# Choosing side chains for a nanobody against a SIS domain-containing protein

The target is a bacterial SIS domain-containing protein, and the binder is a nanobody; each is numbered sequentially along the chain shown.

Target sequence: QQLMVIGRGAGFAIAQEAALKLKETSAIQAEAFSSAEVRHGPMALIGDNYPLLVFAPRGAEQAGLLSLAADMRQRGASVLLAAPDDITERDLTL

Starting nanobody: QVQLQESGGGLVQPGGSLRLSCAASGTTISSNLMGWYRQAPGKERELVASIFSNGYTLYAESVEGRFTISRDNVKNTLYLQMNSLKPEDTAMYYCRDQDTRSWGQGTQVTVSS

A model of the two together, with the target as the first chain:
């Protein structure tokens, strides 16, 4: 089982902590990636129903993370978005 | 055309249990990220539980250990088993197919003595 956990800047630290916790408490392979790493590397691996968890806290990186989440959905990935309460497309509130 | 139909809501005492069902058509729930959301009066809709196609589940902290999301792929039906219910669980509960961004109509859960 695979789950990609994505963040950048402050959101990357959150993504790393979440990925570590998931590896420790479950039998799921969870890897933390920056949004830049995804766009420049493994994006070709992300296809239909690939599980993604994206952390997009307030800050300079938020717009790029929201854009990435939207792009991944366009590619067919299964995306959960964690973001502050003013982000209407969020699934989880940070 | 995706249709999601929730059922199983009702009035229950604190400490009680309910099982919500979401019958789906026009989509295959085993292939998609499915979830249960809830909305209490005056509050925004929040994710309660989700299940990815690979079977991985996530829960809101407030329900972890009390609620269990599951699915029956033959019946194409998503479930939420809610145990140890509390008054703060009172809300309209919605089924969501995250990949199609589709919502059900909701089923009311009221926990009150």
């Amino acid at each position: 089982q695979q789950l990609m956990v994505i963040g950048r800047g402050a959101g990357f630290a959150i993504a790393q902590e979440a990925a570590l916790k998931l590896k420790e408490t479950s039998a799921i392979q969870a890897e933390a990636f920056s949004s830049a790493e995804v766009r420049h590397g493994p994006m070709a691996l992300i296809g239909d129903n690939y599980p993604l968890l994206v952390f997009a806290p307030r800050g300079a990186e938020q717009a790029g993370l929201l854009s990435l989440a939207a792009d991944m959905r366009q590619r067919g990935a299964s995306v959960l978005l964690a973001a502050p309460d003013d982000i209407t497309e969020r699934d989880l509130t940070l | 055309q995706v249709q999601l139909q929730e059922s199983g809501g009702g009035l229950v005492q604190p400490g009680g249990s309910l099982r919500l069902s979401c019958a789906a058509s026009g989509t295959t729930i085993s292939s998609n990220l499915m979830g249960w959301y809830r909305q209490a009066p005056g509050k925004e809709r929040e994710l309660v539980a989700s299940i990815f196609s690979n079977g991985y589940t996530l829960y809101a902290e407030s329900v972890e250990g009390r609620f269990t999301i599951s699915r029956d792929n033959v019946k194409n039906t998503l479930y939420l088993q809610m145990n140890s219910l509390k008054p703060e669980d009172t809300a309209m509960y919605y089924c969501r197919d995250q990949d199609t961004r589709s919502w059900g109509q909701g089923t009311q859960v009221t926990v009150s003595s």

Every structure here is modelled, and every effect on binding is a computed judgement of how convincing the predicted interface looks, not a measurement.

## 1. F52G/S53N

What happens when the starting design, the first incumbent, takes G in place of F52 and N in place of S53, both in CDR2? A predicted loss, so the incumbent stays. Its F52 packs against target residues L3, P51, S78 and L80, while S53 only grazes target N49. With both substitutions, the model finds no reliable placement for the nanobody. G has no side chain to fill that largely greasy site, which probably matters, though the pair cannot be separated.

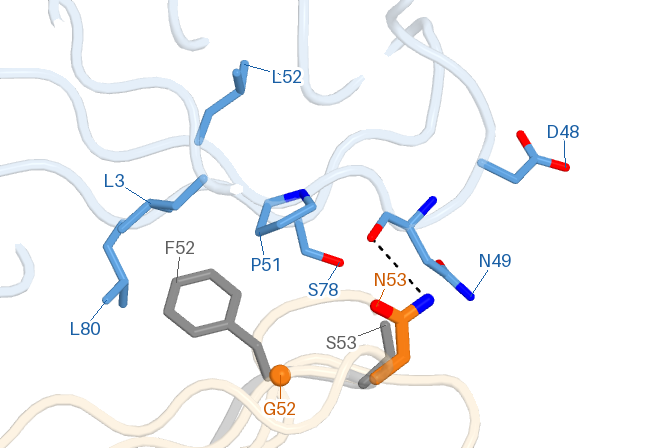
Close-up of F52G/S53N, with the old side chains in gray, the new ones in orange and target residues including L3, P51, S78 and L80 in blue. Only one of the repeated predictions is pictured each time, with dashes for its possible hydrogen bonds; the discussion ignores those that don't recur across predictions.

## 2. Y56I/D99W

Can I replace Y56 in CDR2 while W replaces D99 in CDR3? Predicted binding stays about level, and the incumbent is kept. Y56 packs on target L3, L22 and I28; I56 still covers L3 and I28, and adds Q1 and Q2. D99 gives up hydrogen bonds to target N49 and S78, and W99 rests on G76 instead. Perhaps the nonpolar I suits the greasy patch while the loss of polar contacts offsets it, but a joint result cannot show this.

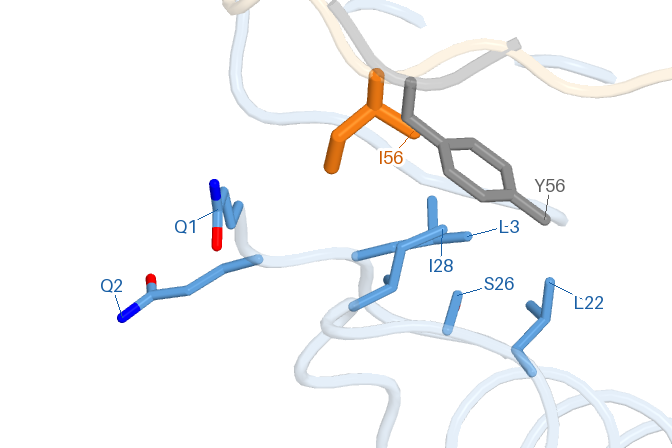
Close-up of Y56I, with target residues including Q1, Q2, L3 and I28.

## 3. N54Y

How does the interface respond when N54, in CDR2, becomes Y? The substitution is predicted to diminish binding, and the incumbent remains. N54 lies at the start of the target chain: its backbone hydrogen-bonds to Q1, and its side chain hydrogen-bonds to the backbone of Q2. The Y54 candidate has no dependable predicted pose, so its new contacts cannot be read. A likely reason is size, since Y is much bulkier than the N it replaces.

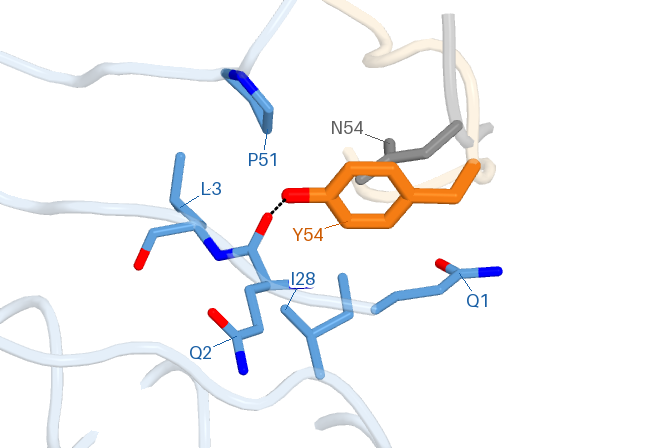
Close-up of N54Y, with target residues including Q1, Q2 and P51.

## 4. S50F

Is there room for F at S50, at the start of CDR2? The prediction is a loss, and the incumbent stands. S50 makes only slight contact with target L80. F could in principle offer that leucine a larger greasy surface, yet the model does not settle on a trustworthy arrangement. The added bulk may be too much for a position occupied by a small side chain.

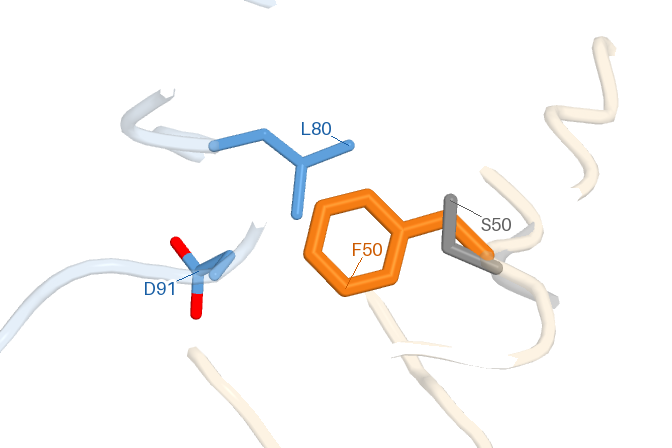
Close-up of S50F, laid onto the earlier design's pose, with target residues L80 and D91.

## 5. L33F

Would an aromatic ring serve as well as the aliphatic side chain of L33, in CDR1? Binding is predicted to weaken, leaving the incumbent in place. L33 packs on target S78, V79 and L80. F is also nonpolar, so greasiness alone does not account for the result; its larger, flat ring may fit less well here. No confident placement emerges for F33 to test that idea.

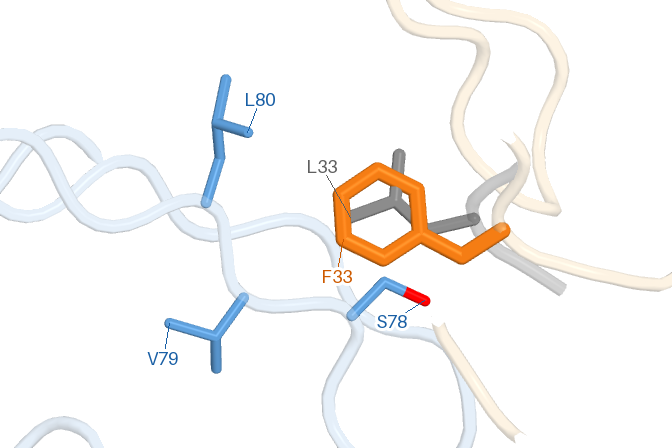
Close-up of L33F, with target residues S78, V79 and L80.

## 6. D99G/R101K

What if two CDR3 residues change together, D99 to G and R101 to K? This candidate carries a predicted loss and is not taken forward. D99 hydrogen-bonds to target N49 and S78, whereas R101 sits near target R73, a pairing of like charges. K keeps that positive charge, so the swap does not remove the repulsion, while G cannot replace the side-chain hydrogen bonds of D. The lack of a reliable pose leaves the two effects entangled.

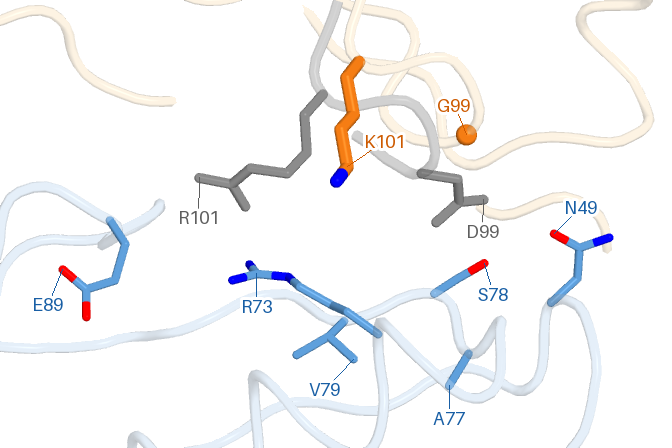
Close-up of D99G/R101K, with target residues including N49, R73 and S78.

## 7. Y56N

Can a small polar side chain take over from Y56 in CDR2? It is predicted to diminish binding, so the incumbent holds. Y56 packs on target L3, L22 and I28, three greasy residues. N is smaller and polar, and probably a poor match for them. The model offers no firm pose for the N56 candidate.

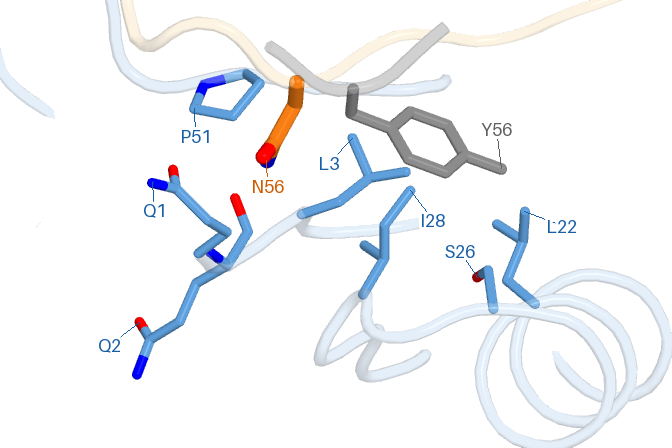
Close-up of Y56N, with target residues including L3, L22 and I28.

## 8. S53I

Does S53, in CDR2, benefit from becoming the greasy, branched I? A predicted loss follows, and the incumbent is unchanged. S53 lightly touches target N49, a polar residue. I offers nothing that can hydrogen-bond through its side chain, which may make it a weak partner there. Again, no settled interface is available to confirm the cause.

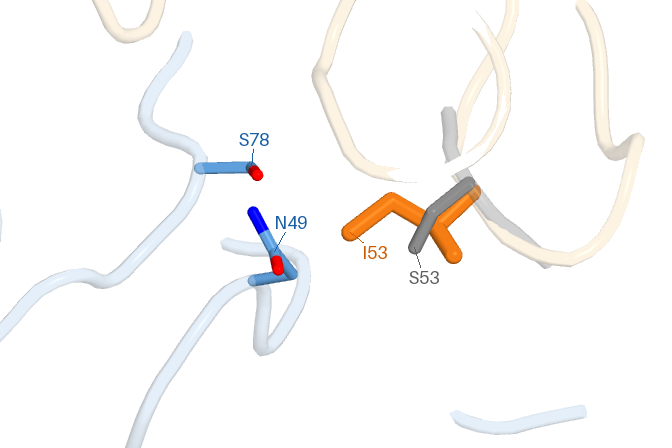
Close-up of S53I, laid onto the earlier design's pose, with target residues N49 and S78.

## 9. Y56L

What does L do in place of Y56? It brings a predicted gain, and the Y56L candidate becomes the incumbent. L56 still packs on target L3 and I28, though the contact with L22 goes. Contacts also thin out elsewhere, including F52 with L3 and the backbone hydrogen bond from N54 to Q1. The contact list therefore does not explain the improvement; a compact, wholly nonpolar side chain may simply suit this patch better.

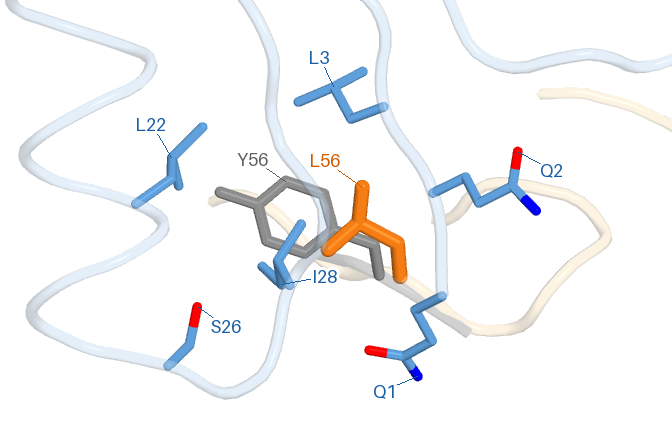
Close-up of Y56L, with target residues including L3, L22 and I28.

## 10. S53L

With L56 now in place, can S53 become L? The predicted effect is neutral, and the incumbent is retained. Both S53 and L53 pack on target N49, so the contact is essentially preserved. The greasy side chain seems tolerated in this setting, perhaps because it gains no nonpolar partner but keeps its neighbour.

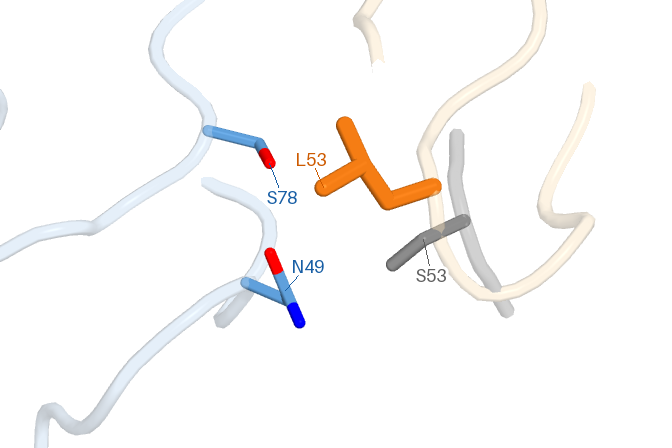
Close-up of S53L, with target residues N49 and S78.

## 11. S31Q/N54Y

How do Q at S31, in CDR1, and Y at N54, in CDR2, fare together? They are predicted to diminish binding, and neither is carried forward. In the incumbent, the S31 backbone hydrogen-bonds to target N49, while N54 lightly touches Q1, Q2 and P51. The combined candidate yields no dependable pose. Both new side chains are larger, so crowding is possible, but the share due to each is unknown.

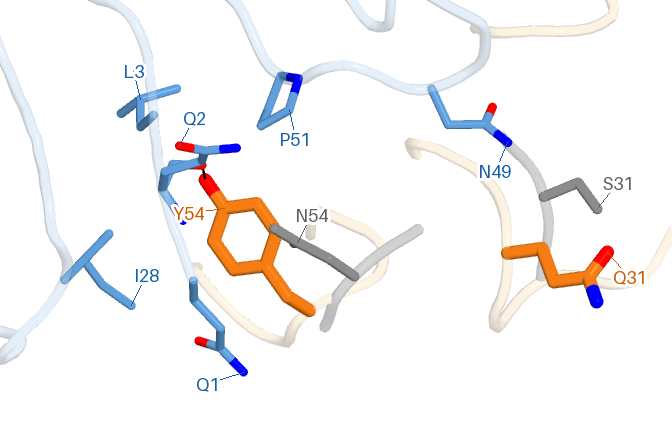
Close-up of S31Q/N54Y, with target residues including Q1, Q2, N49 and P51.

## 12. R96E

What follows from reversing the charge at R96, in CDR3? Predicted binding is about unchanged, and the incumbent stays. R96 forms a salt bridge with target D91; E96 has no lasting contact with the target. Two negative charges should not attract, so the lost salt bridge makes sense, but the contacts do not explain why the overall prediction barely moves.

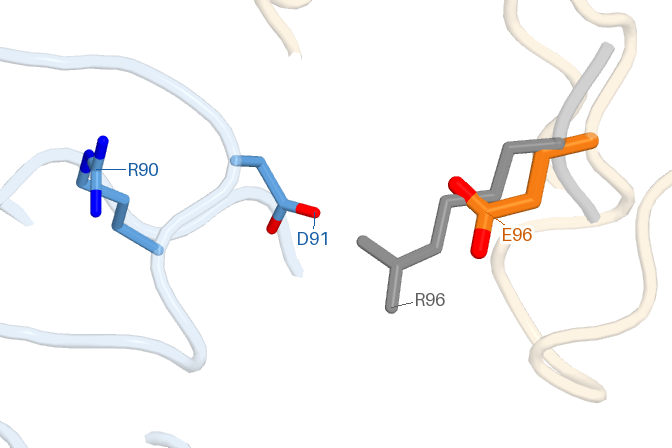
Close-up of R96E, with target residues R90 and D91.

## 13. N54R/D99N

What if N54 becomes R in CDR2 and D99 becomes N in CDR3? The pair is predicted to boost binding and becomes the new incumbent. N54 only brushed target Q1, Q2 and P51; R54 hydrogen-bonds to the backbone of D48 and packs on N49 and Y50. N99, by contrast, loses the D99 hydrogen bond to S78. The longer, positively charged R may contribute through its new contacts, but the gain belongs to the pair.

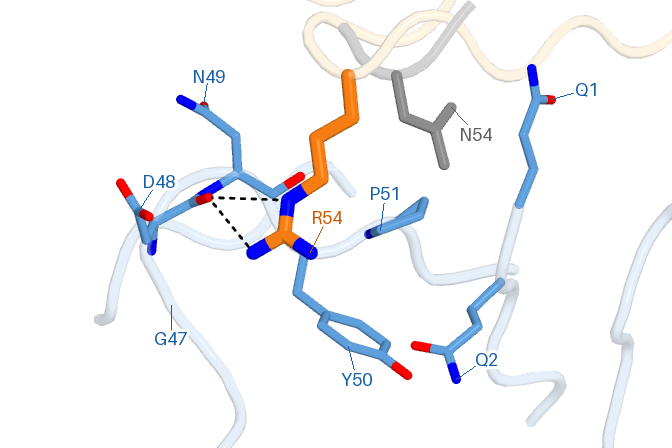
Close-up of N54R, with target residues including D48, N49 and Y50.

## 14. F52Y/S53G

Can F52 gain a hydroxyl as Y while its CDR2 neighbour S53 shrinks to G? The prediction is a draw, so the incumbent remains. Y52 keeps F52's packing on target P51, S78 and L80, adds L3 and L52, and hydrogen-bonds to the backbone of L52. G53 has less to offer N49. Gains at one position may offset losses at the other, though the pair hides the balance.

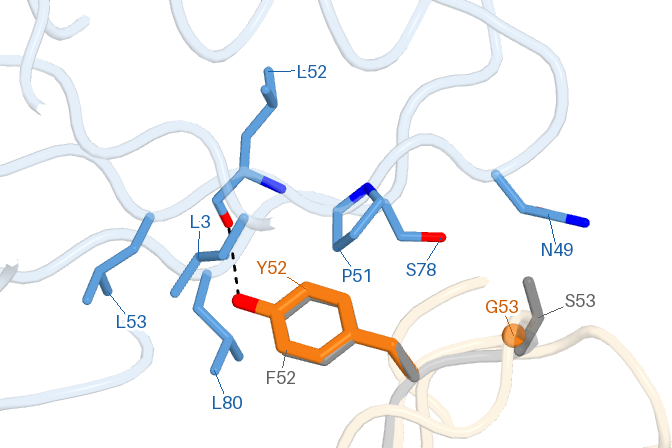
Close-up of F52Y/S53G, with target residues including L3, N49, L52 and L80.

## 15. R54K/L56N

Is positive charge enough at R54 if L56 also becomes N? A large predicted loss results, and the incumbent stands. R54's side-chain hydrogen bond to the D48 backbone and its packing on N49 and Y50 disappear; K54 packs on P51 instead. L56 packs on Q1, L3, I28 and P51, but N56 keeps only Q1. Polar N probably suits the greasy residues poorly, although K54 may share the blame.

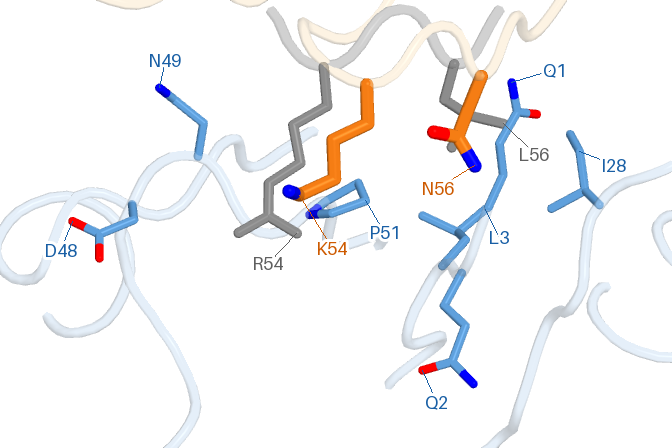
Close-up of R54K/L56N, with target residues including L3, I28, D48 and N49.

## 16. Q98V

What changes when Q98, in CDR3, becomes V? The model predicts a gain, and this candidate is the new incumbent. Q98 hydrogen-bonds to the backbone of target V79 and packs on D91; V98 makes only slight contact with both. Elsewhere, S53 gains a hydrogen bond to N49 and R96 a salt bridge with D91, while E44 loses its salt bridge with R90. These mixed changes do not pinpoint a cause.

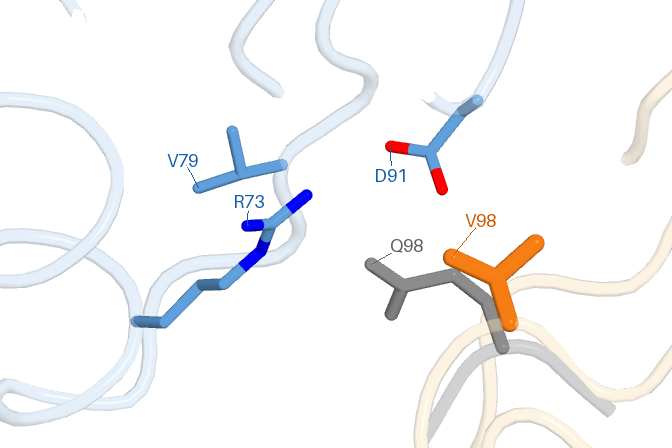
Close-up of Q98V, with target residues R73, V79 and D91.

## 17. L56G

How much depends on the side chain of L56? Changing it to G produces a large predicted loss, so the incumbent is kept. L56 packs on target Q1, L3, I28 and P51, and its backbone hydrogen-bonds to Q1. G has no side chain to fill this site, the likeliest reason for the drop. No reliable pose survives the substitution.

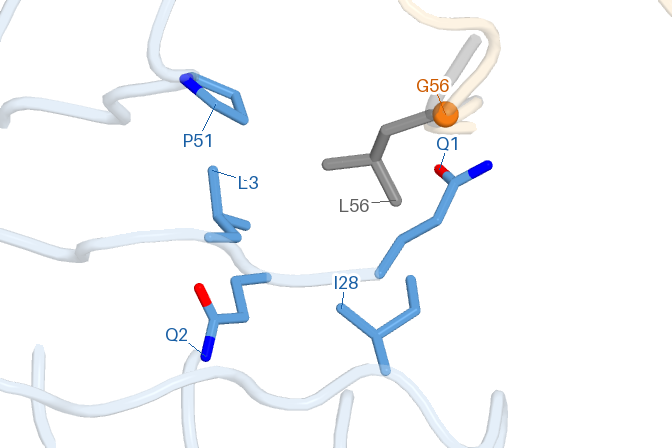
Close-up of L56G, laid onto the earlier design's pose, with target residues including Q1, L3, I28 and P51.

## 18. L56F

If L56 needs to be greasy, will F do? Binding is predicted to fall sharply, and the incumbent remains. F56 still packs on target L3 and I28 but loses Q1 and P51, along with the backbone hydrogen bond to Q1. Nearby, L58 loses its contact with L3. Since F is nonpolar too, its larger aromatic ring is the more likely problem.

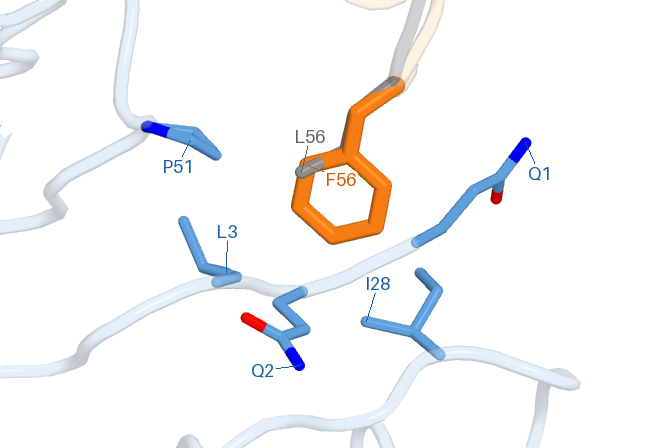
Close-up of L56F, with target residues including Q1, L3, I28 and P51.

## 19. F52W

Does the still larger aromatic W improve on F52? It is predicted to diminish binding, and the incumbent is retained. W52 holds on to P51, S78 and L80 and even adds L3 and L52, yet S53 loses its hydrogen bond to target N49. More packing here does not mean a better prediction; the extra size may disturb the neighbouring contact.

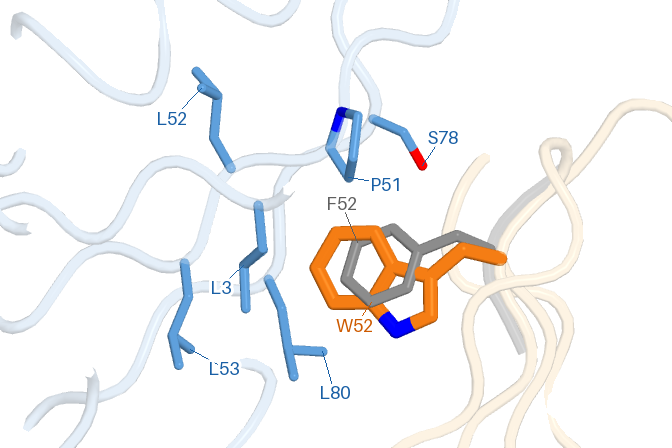
Close-up of F52W, with target residues including L3, P51, L52, S78 and L80.

## The overall best

The Q98V candidate, which also carries Y56L, N54R and D99N, finishes as the overall best, with a large predicted gain over the start.

Final nanobody: QVQLQESGGGLVQPGGSLRLSCAASGTTISSNLMGWYRQAPGKERELVASIFSRGLTLYAESVEGRFTISRDNVKNTLYLQMNSLKPEDTAMYYCRDVNTRSWGQGTQVTVSS

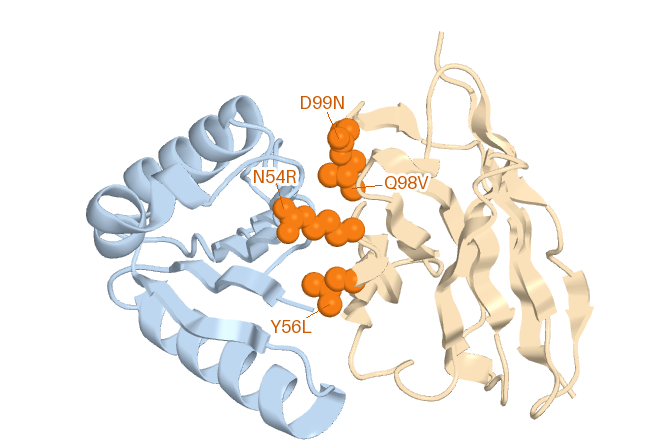
The whole final complex, with the target in pale blue, the binder in pale orange and the side chains that differ from the start as orange spheres.

## What this target wants from a binder

The predictions favor a CDR2-centred interface. Position 56 has the clearest rule: a compact aliphatic side chain against target L3 and I28. L does best; N, G and F fare badly, although N was once paired with R54K. I came out level only alongside D99W.

At 52, the predictions favor F against P51, S78 and L80. Y holds level when paired with S53G, W loses, and G loses alongside S53N. In CDR1, L33 is preferred to F.

At 54, R reaches D48, N49 and Y50, but its benefit is tied to D99N. Y is best avoided there, and K is doubtful because it was tried only with L56N. Position 53 can stay S: no replacement improved the prediction, and the effect of a greasy one varied with the background.

In CDR3, V is favored at 98, for reasons the contacts leave open. N at 99 is acceptable within the winning pair, not proven helpful alone. The R96 salt bridge with D91 looks chemically sensible, but its loss cost little when tested. Above all, the predictions advise against unfilled space or excess bulk in the CDR2 contact region, and against judging a substitution by its number of contacts.